Mutations in a nanobody designed against a Nocardia monooxygenase

The target is an antibiotic biosynthesis monooxygenase from Nocardia.

Target sequence: MTNLVVVARVSATPADADELERRLRLLSDASKTEPGCLEYEVFRSSEHPERFVSIEKYTDADAFAAHRETEHFHSIGLAQVIPMLATRDIQVYPADSRLG

Starting nanobody, numbered sequentially rather than by an antibody scheme: EVQLVESGGGLVQAGGSLRLFCAASGFTLGDYYVAWLRQAPGKRREWVALITDKGRAFYADSVKDRFTISRDNAKNTVSLQMNSLKPEDTAIYFCARIHEEEYPLWGQGTQVTVSS

Nothing here is measured: every structure and outcome is a computed prediction.

1. The binder's Phe58, in CDR2, rests against the target's Glu71 and His74. With Phe58 to Tyr, would the complex be more or less stable? Less stable, by prediction, so the starting design remains the current lead. The ring keeps both neighbours, but the binder's Arg56 loses its salt bridge to target Glu69 and its hydrogen bond to that residue's backbone. The added hydroxyl may disturb this edge of the interface, though the lost bonds need not be the cause of the decline.

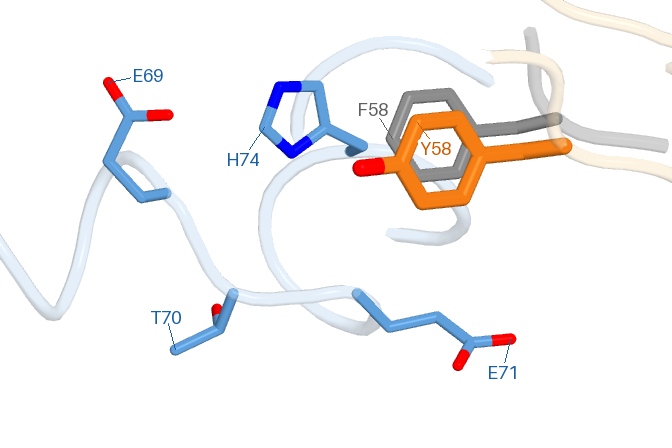
Phe58 to Tyr, with the old side chain gray, the new one orange, and target residues Glu69, Thr70, Glu71 and His74 blue. Dashes in these pictures mark polar contacts in a single prediction; the text goes by what most predictions agree on, which may be fewer bonds.

2. In the binder's CDR3, Glu102 hydrogen bonds through its backbone to target Arg88. How does Glu102 to Arg affect affinity? It has no discernible effect on predicted affinity and is not kept. The arginine finds no lasting partner on the target. Since even a charge reversal is tolerated, this side chain probably contributes little.

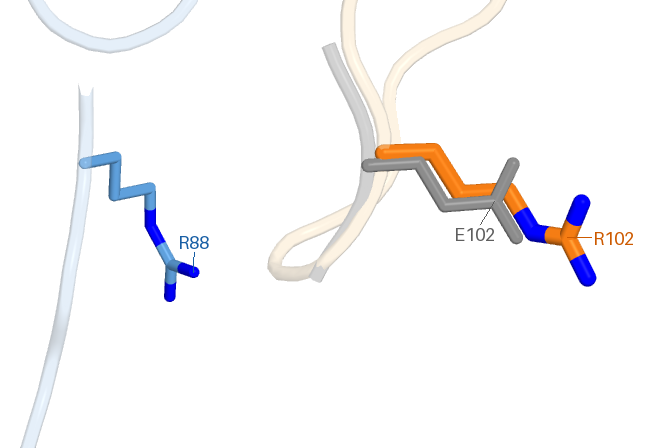
Glu102 to Arg, shown with the target's Arg88.

3. Ile98, also in CDR3, only grazes the target's Leu78, Ile82 and Pro83. Would swapping the current lead for the Ile98 to Val variant improve it? No, the prediction is a large setback. Valine sits against Leu78, so the contacts alone do not explain the drop. Isoleucine's extra carbon may help seat the loop against this hydrophobic patch.

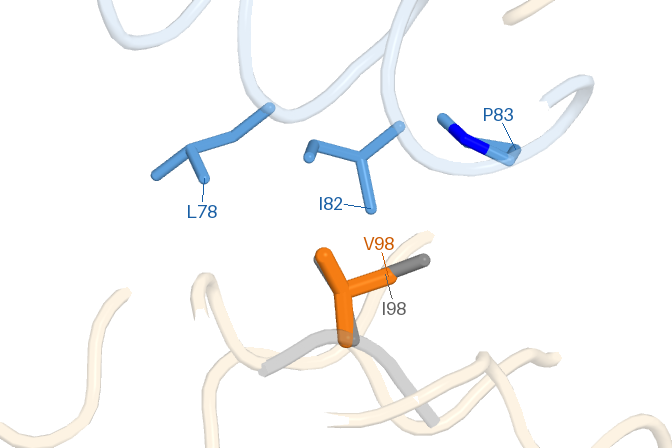
Ile98 to Val, with target residues Leu78, Ile82 and Pro83.

4. True or false: Ile98 to Trp, at that same light contact with target Leu78, Ile82 and Pro83, strengthens binding? False; modelled binding gets much weaker. The binder can no longer be placed reliably on the target. With both a smaller and a larger residue doing badly, the position seems to need a particular shape.

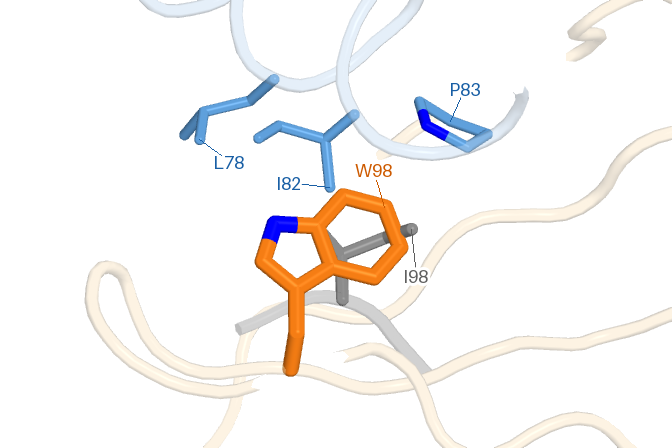
Ile98 to Trp, with target residues Leu78, Ile82 and Pro83.

5. Phe58 to Gly removes the binder ring that lies against target Glu71 and His74. Is it deleterious to binding? Yes, it is predicted to be severely deleterious. No trustworthy arrangement of the complex emerges. Glycine offers no side chain for packing and makes the backbone more flexible, and either could be responsible.

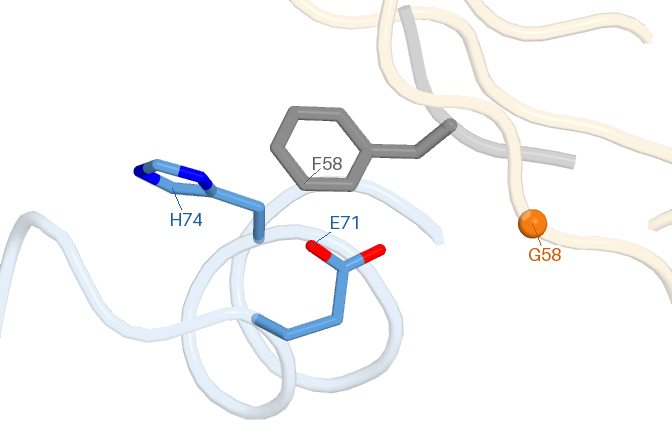
Phe58 to Gly, with the target's Glu71 and His74.

6. Thr52, in CDR2, just brushes target His74. Does Thr52 to Ser compromise binding? It doesn't; predicted binding strengthens, and this variant becomes the current lead. Serine has no persistent contact with the target, but the binder's Tyr33 now leans on His74 and hydrogen bonds to it, and its Leu37 reaches target Pro83. Binder Tyr103 lets go of target Ala86, and binder Pro104 of Pro83. The benefit looks indirect: removing a methyl group may let neighbouring residues settle around His74.

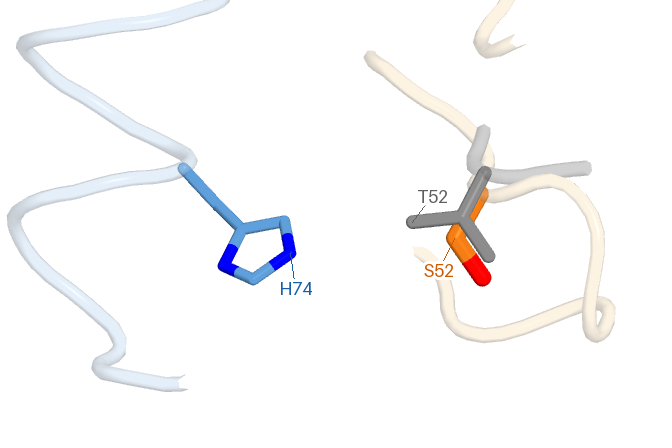
Thr52 to Ser, shown with the target's His74.

7. With Ser52 in place, the binder's Phe58 still meets target Glu71 and His74. Would Phe58 to Tyr make this complex more or less stable? Less stable, as computed, so phenylalanine stays. Tyrosine keeps the packing and adds a hydrogen bond to His74, while binder Arg56 loses its bond to the backbone of target Glu69. The new bond may not repay the cost of taking a hydroxyl out of water.

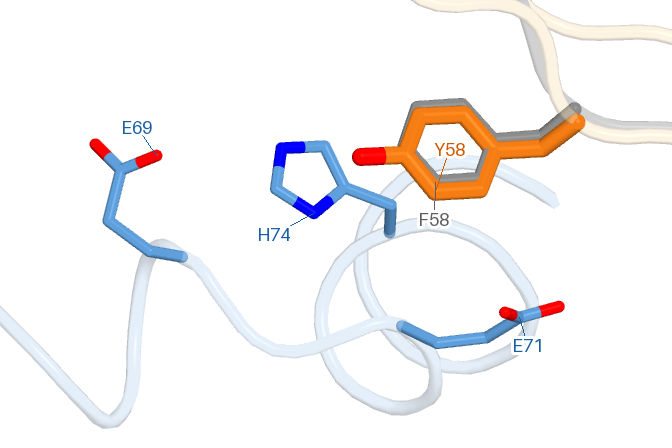
Phe58 to Tyr, with target residues Glu69, Glu71 and His74.

8. Pro104, in CDR3, lies against target Ile82. What does Pro104 to Asp do to affinity? Predicted affinity increases, and the mutation joins Ser52 in the current lead. Aspartate itself holds on to nothing in the target, but the binder shifts. Its Glu101 gains a salt bridge to target Arg88 and settles against Phe73 and Leu78, while its Tyr33 and Leu50 leave target His74. Proline restricts the backbone, so replacing it plausibly lets CDR3 bring an acid up to the target's positive charge.

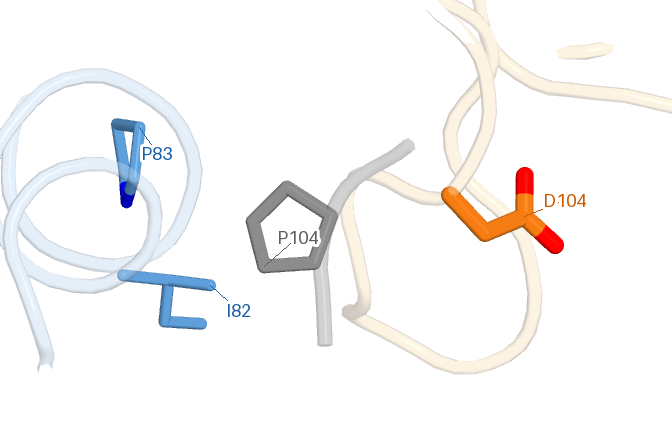
Pro104 to Asp, with the target's Ile82 and Pro83.

9. Phe58 to His puts a smaller, polar ring where the binder touches target Glu71 and His74. Would this variant improve on the current lead? No, it is a predicted setback. Histidine hydrogen bonds to Glu71 and stays against His74, and binder Leu50 and Tyr103 gain contact with target His74 and Leu78, respectively. However, binder Arg56 loses its salt bridge to target Glu69. A nonpolar ring may suit this spot better than an extra hydrogen bond does.

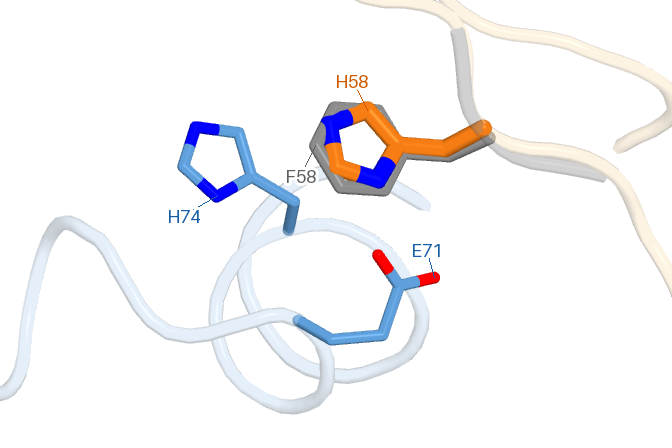
Phe58 to His, with the target's Glu71 and His74.

10. Leu50, in CDR2, makes a hydrophobic contact with target Leu78. True or false: Leu50 to Met strengthens binding? False; computed binding is essentially unchanged, and leucine stays. Methionine spans both Leu78 and His74, and binder Tyr33 regains its packing and hydrogen bond with His74, but binder Trp47 loses touch with target Gln80. The flexible, nonpolar methionine appears to do leucine's job about equally well.

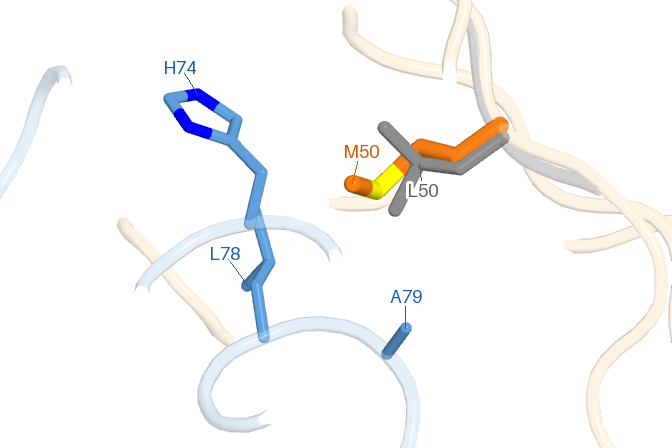
Leu50 to Met, with target residues His74, Leu78 and Ala79.

11. Tyr103, in CDR3, now covers target Ile82 and Pro83 and hydrogen bonds to the backbone of Leu78. Is Tyr103 to Arg deleterious? Yes, the expected loss of binding is large. Arginine only skims target Ala86, and the binder moves. Its Glu101 loses the salt bridge to target Arg88 and its contacts with Phe73 and Leu78, and new contacts from binder Leu50, Ile98 and His99 do not compensate. A charged chain is probably a poor substitute for a ring on this nonpolar surface.

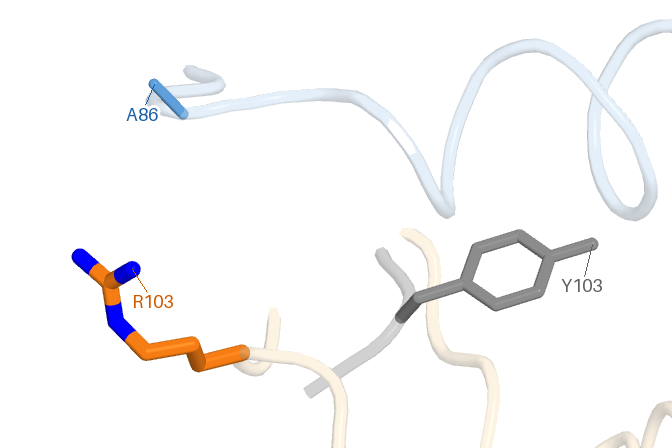
Tyr103 to Arg, with the old binder laid onto the new pose and target Ala86 drawn.

12. In the current lead, which carries Ser52 and Asp104, Phe58 sits against target Glu71 and His74. Does Phe58 to Tyr compromise binding here? No, predicted binding is intact, though no better, and the mutation is not kept. The ring holds its contacts, and binder Arg56 loses both its bonds to target Glu69. The same losses accompany a decline in step 1, so they cannot alone decide the outcome. The cost of tyrosine seems to depend on the rest of the binder.

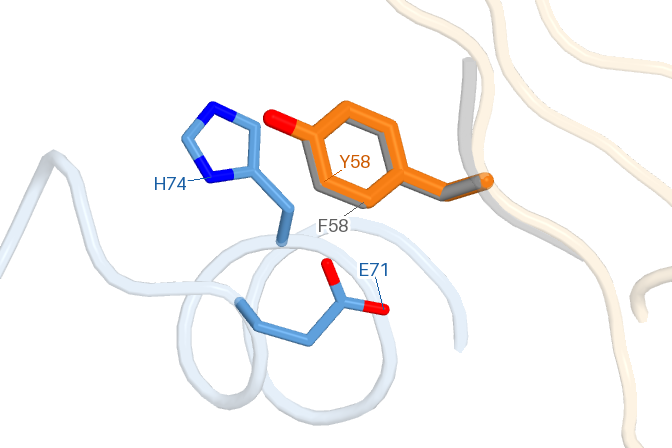
Phe58 to Tyr, with the target's Glu71 and His74.

13. The binder's Tyr103 lies over target Ile82 and Pro83 and bonds to the Leu78 backbone. With Tyr103 to Ser, would the complex be more or less stable? Far less stable, the prediction says. The binder's placement becomes too uncertain to read contacts from. Serine has a hydroxyl but lacks tyrosine's reach and flat surface, which suggests, as arginine does, that the ring matters.

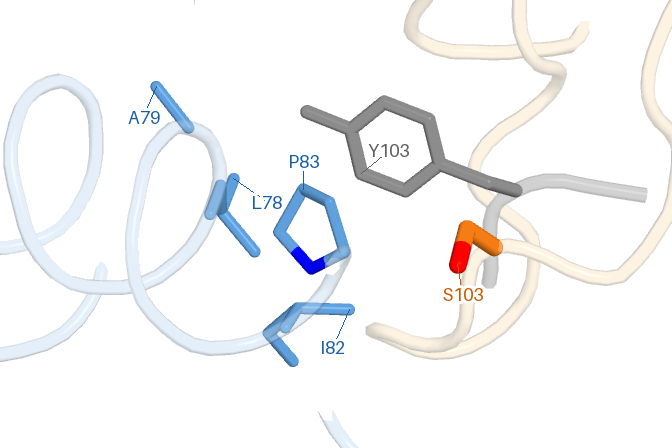
Tyr103 to Ser, with target residues Leu78, Ala79, Ile82 and Pro83.

14. The binder's Ile98 now rests against target Leu78. What is the effect of Ile98 to Met on affinity? Modelled affinity decreases sharply. Methionine still touches Leu78, but binder Leu50 no longer does. Methionine is close to isoleucine in size, so its unbranched shape may be what upsets the fit around Leu78.

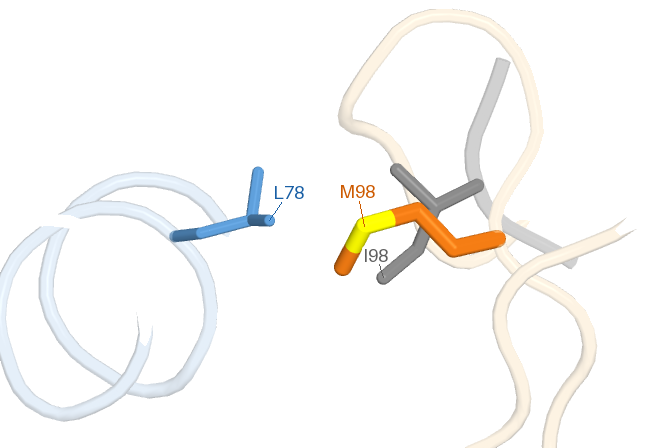
Ile98 to Met, shown with the target's Leu78.

15. Ile98 to Trp places an indole ring at that same contact with target Leu78. Would trading the current lead for this variant be an improvement? No, it is computed to be a major setback. As in step 4, no dependable binding arrangement is found. The ring is probably too large for the space, even after the binder's shift.

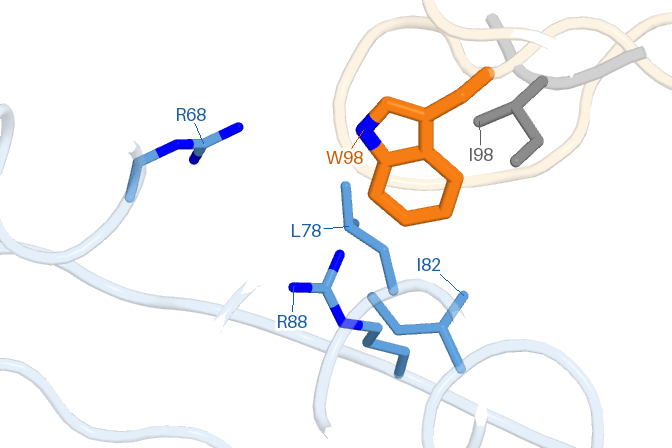
Ile98 to Trp, with target residues Arg68, Leu78, Ile82 and Arg88.

16. Glu101, in CDR3, forms salt bridges with target Arg68 and Arg88 and lies along Phe73 and Leu78. True or false: Glu101 to Trp strengthens binding? False; binding is predicted to weaken. Tryptophan leans on Arg68 and Phe73 and bonds to Arg88 through its backbone, but cannot form salt bridges. Binder Tyr33 regains target His74, while binder Leu50 and Ile98 come off Leu78 and Trp47 off target Gln80. Both the missing charge and the added bulk may contribute.

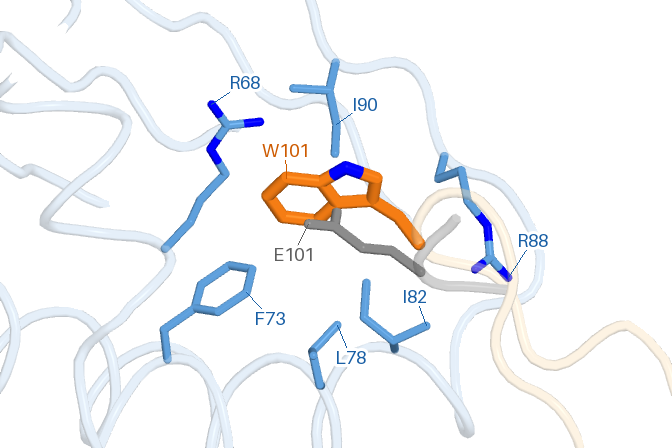
Glu101 to Trp, with target residues including Arg68, Phe73, Leu78 and Arg88.

17. Leu50 to Ala shortens a CDR2 side chain that touches target Leu78. Is it deleterious to binding? Yes, strongly so in the prediction. Alanine makes no consistent contact with the target, and binder Arg56 loses its salt bridge to target Glu69. Binder Arg44 is no longer close to the like-charged target Arg23, but any relief is insufficient. Given that methionine is tolerated, the position likely needs a nonpolar chain long enough to reach Leu78.

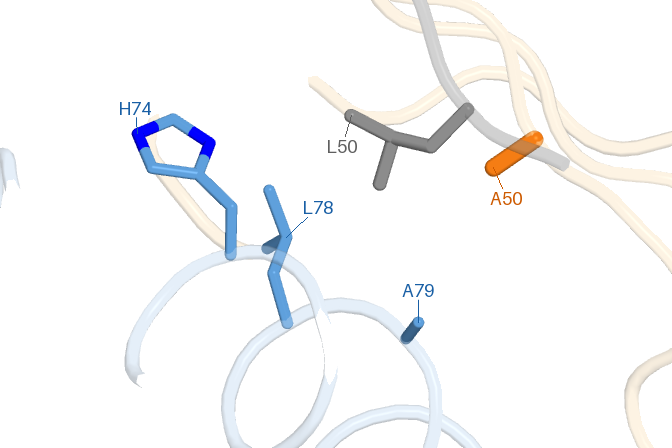
Leu50 to Ala, with target residues His74, Leu78 and Ala79.

18. The binder's Glu101 pairs with target Arg68 and Arg88 and touches Phe73 and Leu78. Does Glu101 to Asp compromise binding? No, expected binding is about the same, and the current lead stands. Aspartate keeps both salt bridges and the Leu78 contact, exchanging Phe73 for packing against Ile82 and Arg88, while binder Tyr33 returns to target His74. Set beside tryptophan, this suggests that negative charge matters more here than exact length.

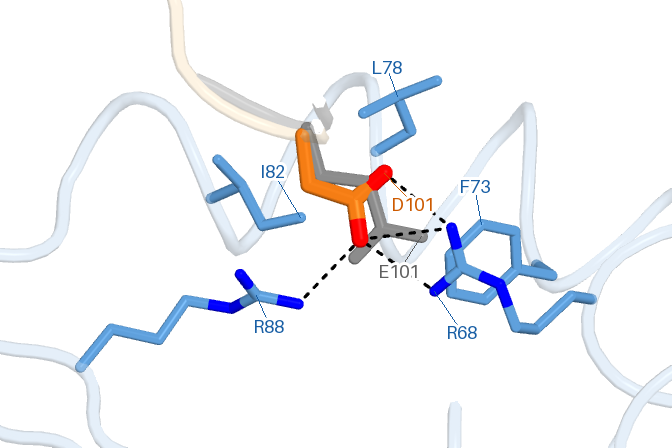
Glu101 to Asp, with target residues Arg68, Phe73, Leu78, Ile82 and Arg88.

The best design overall comes from step 8 and carries Thr52 to Ser and Pro104 to Asp. It is predicted to bind far better than the start, with a confidently modelled interface.

Final sequence: EVQLVESGGGLVQAGGSLRLFCAASGFTLGDYYVAWLRQAPGKRREWVALISDKGRAFYADSVKDRFTISRDNAKNTVSLQMNSLKPEDTAIYFCARIHEEEYDLWGQGTQVTVSS

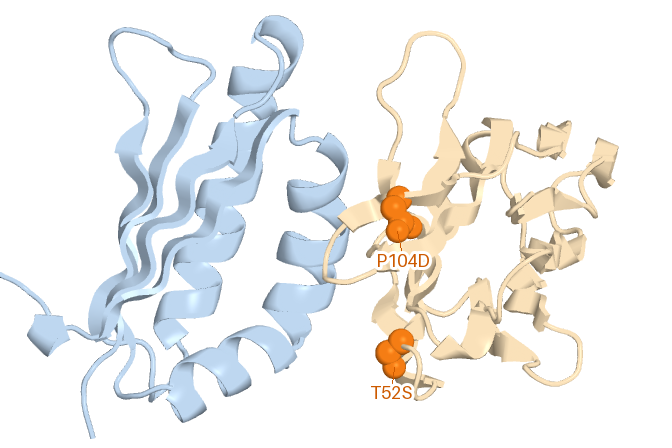
The final complex, with the target pale blue, the binder pale orange, and the side chains of Ser52 and Asp104 as orange spheres.

What does this target want from a binder? The predictions favor close, well-shaped packing over its helical patch of Leu78, Ile82 and Pro83. On the binder, that means isoleucine at 98, tyrosine at 103, and leucine or methionine at 50. They also favor an acid at 101, either Glu or Asp, to pair with target Arg68 and Arg88, and phenylalanine at 58 against target Glu71 and His74. Serine at 52 and aspartate at 104 appear to help indirectly, by letting other residues fit.

The binder's Tyr33 on target Leu78, its Trp47 on target Ser75, Ala79 and Gln80, and its Arg44 and Arg56 paired with target Asp16 and Glu69 round out the modelled interface, although no mutation tests them.

The predictions disfavor reshaping binder position 98, even conservatively, removing the ring at 58 or 103, cutting 50 down to alanine, and exchanging the acid at 101 for a bulky neutral residue. More polar rings at 58 are neutral at best, and the variants that gain a hydrogen bond there still fare worse.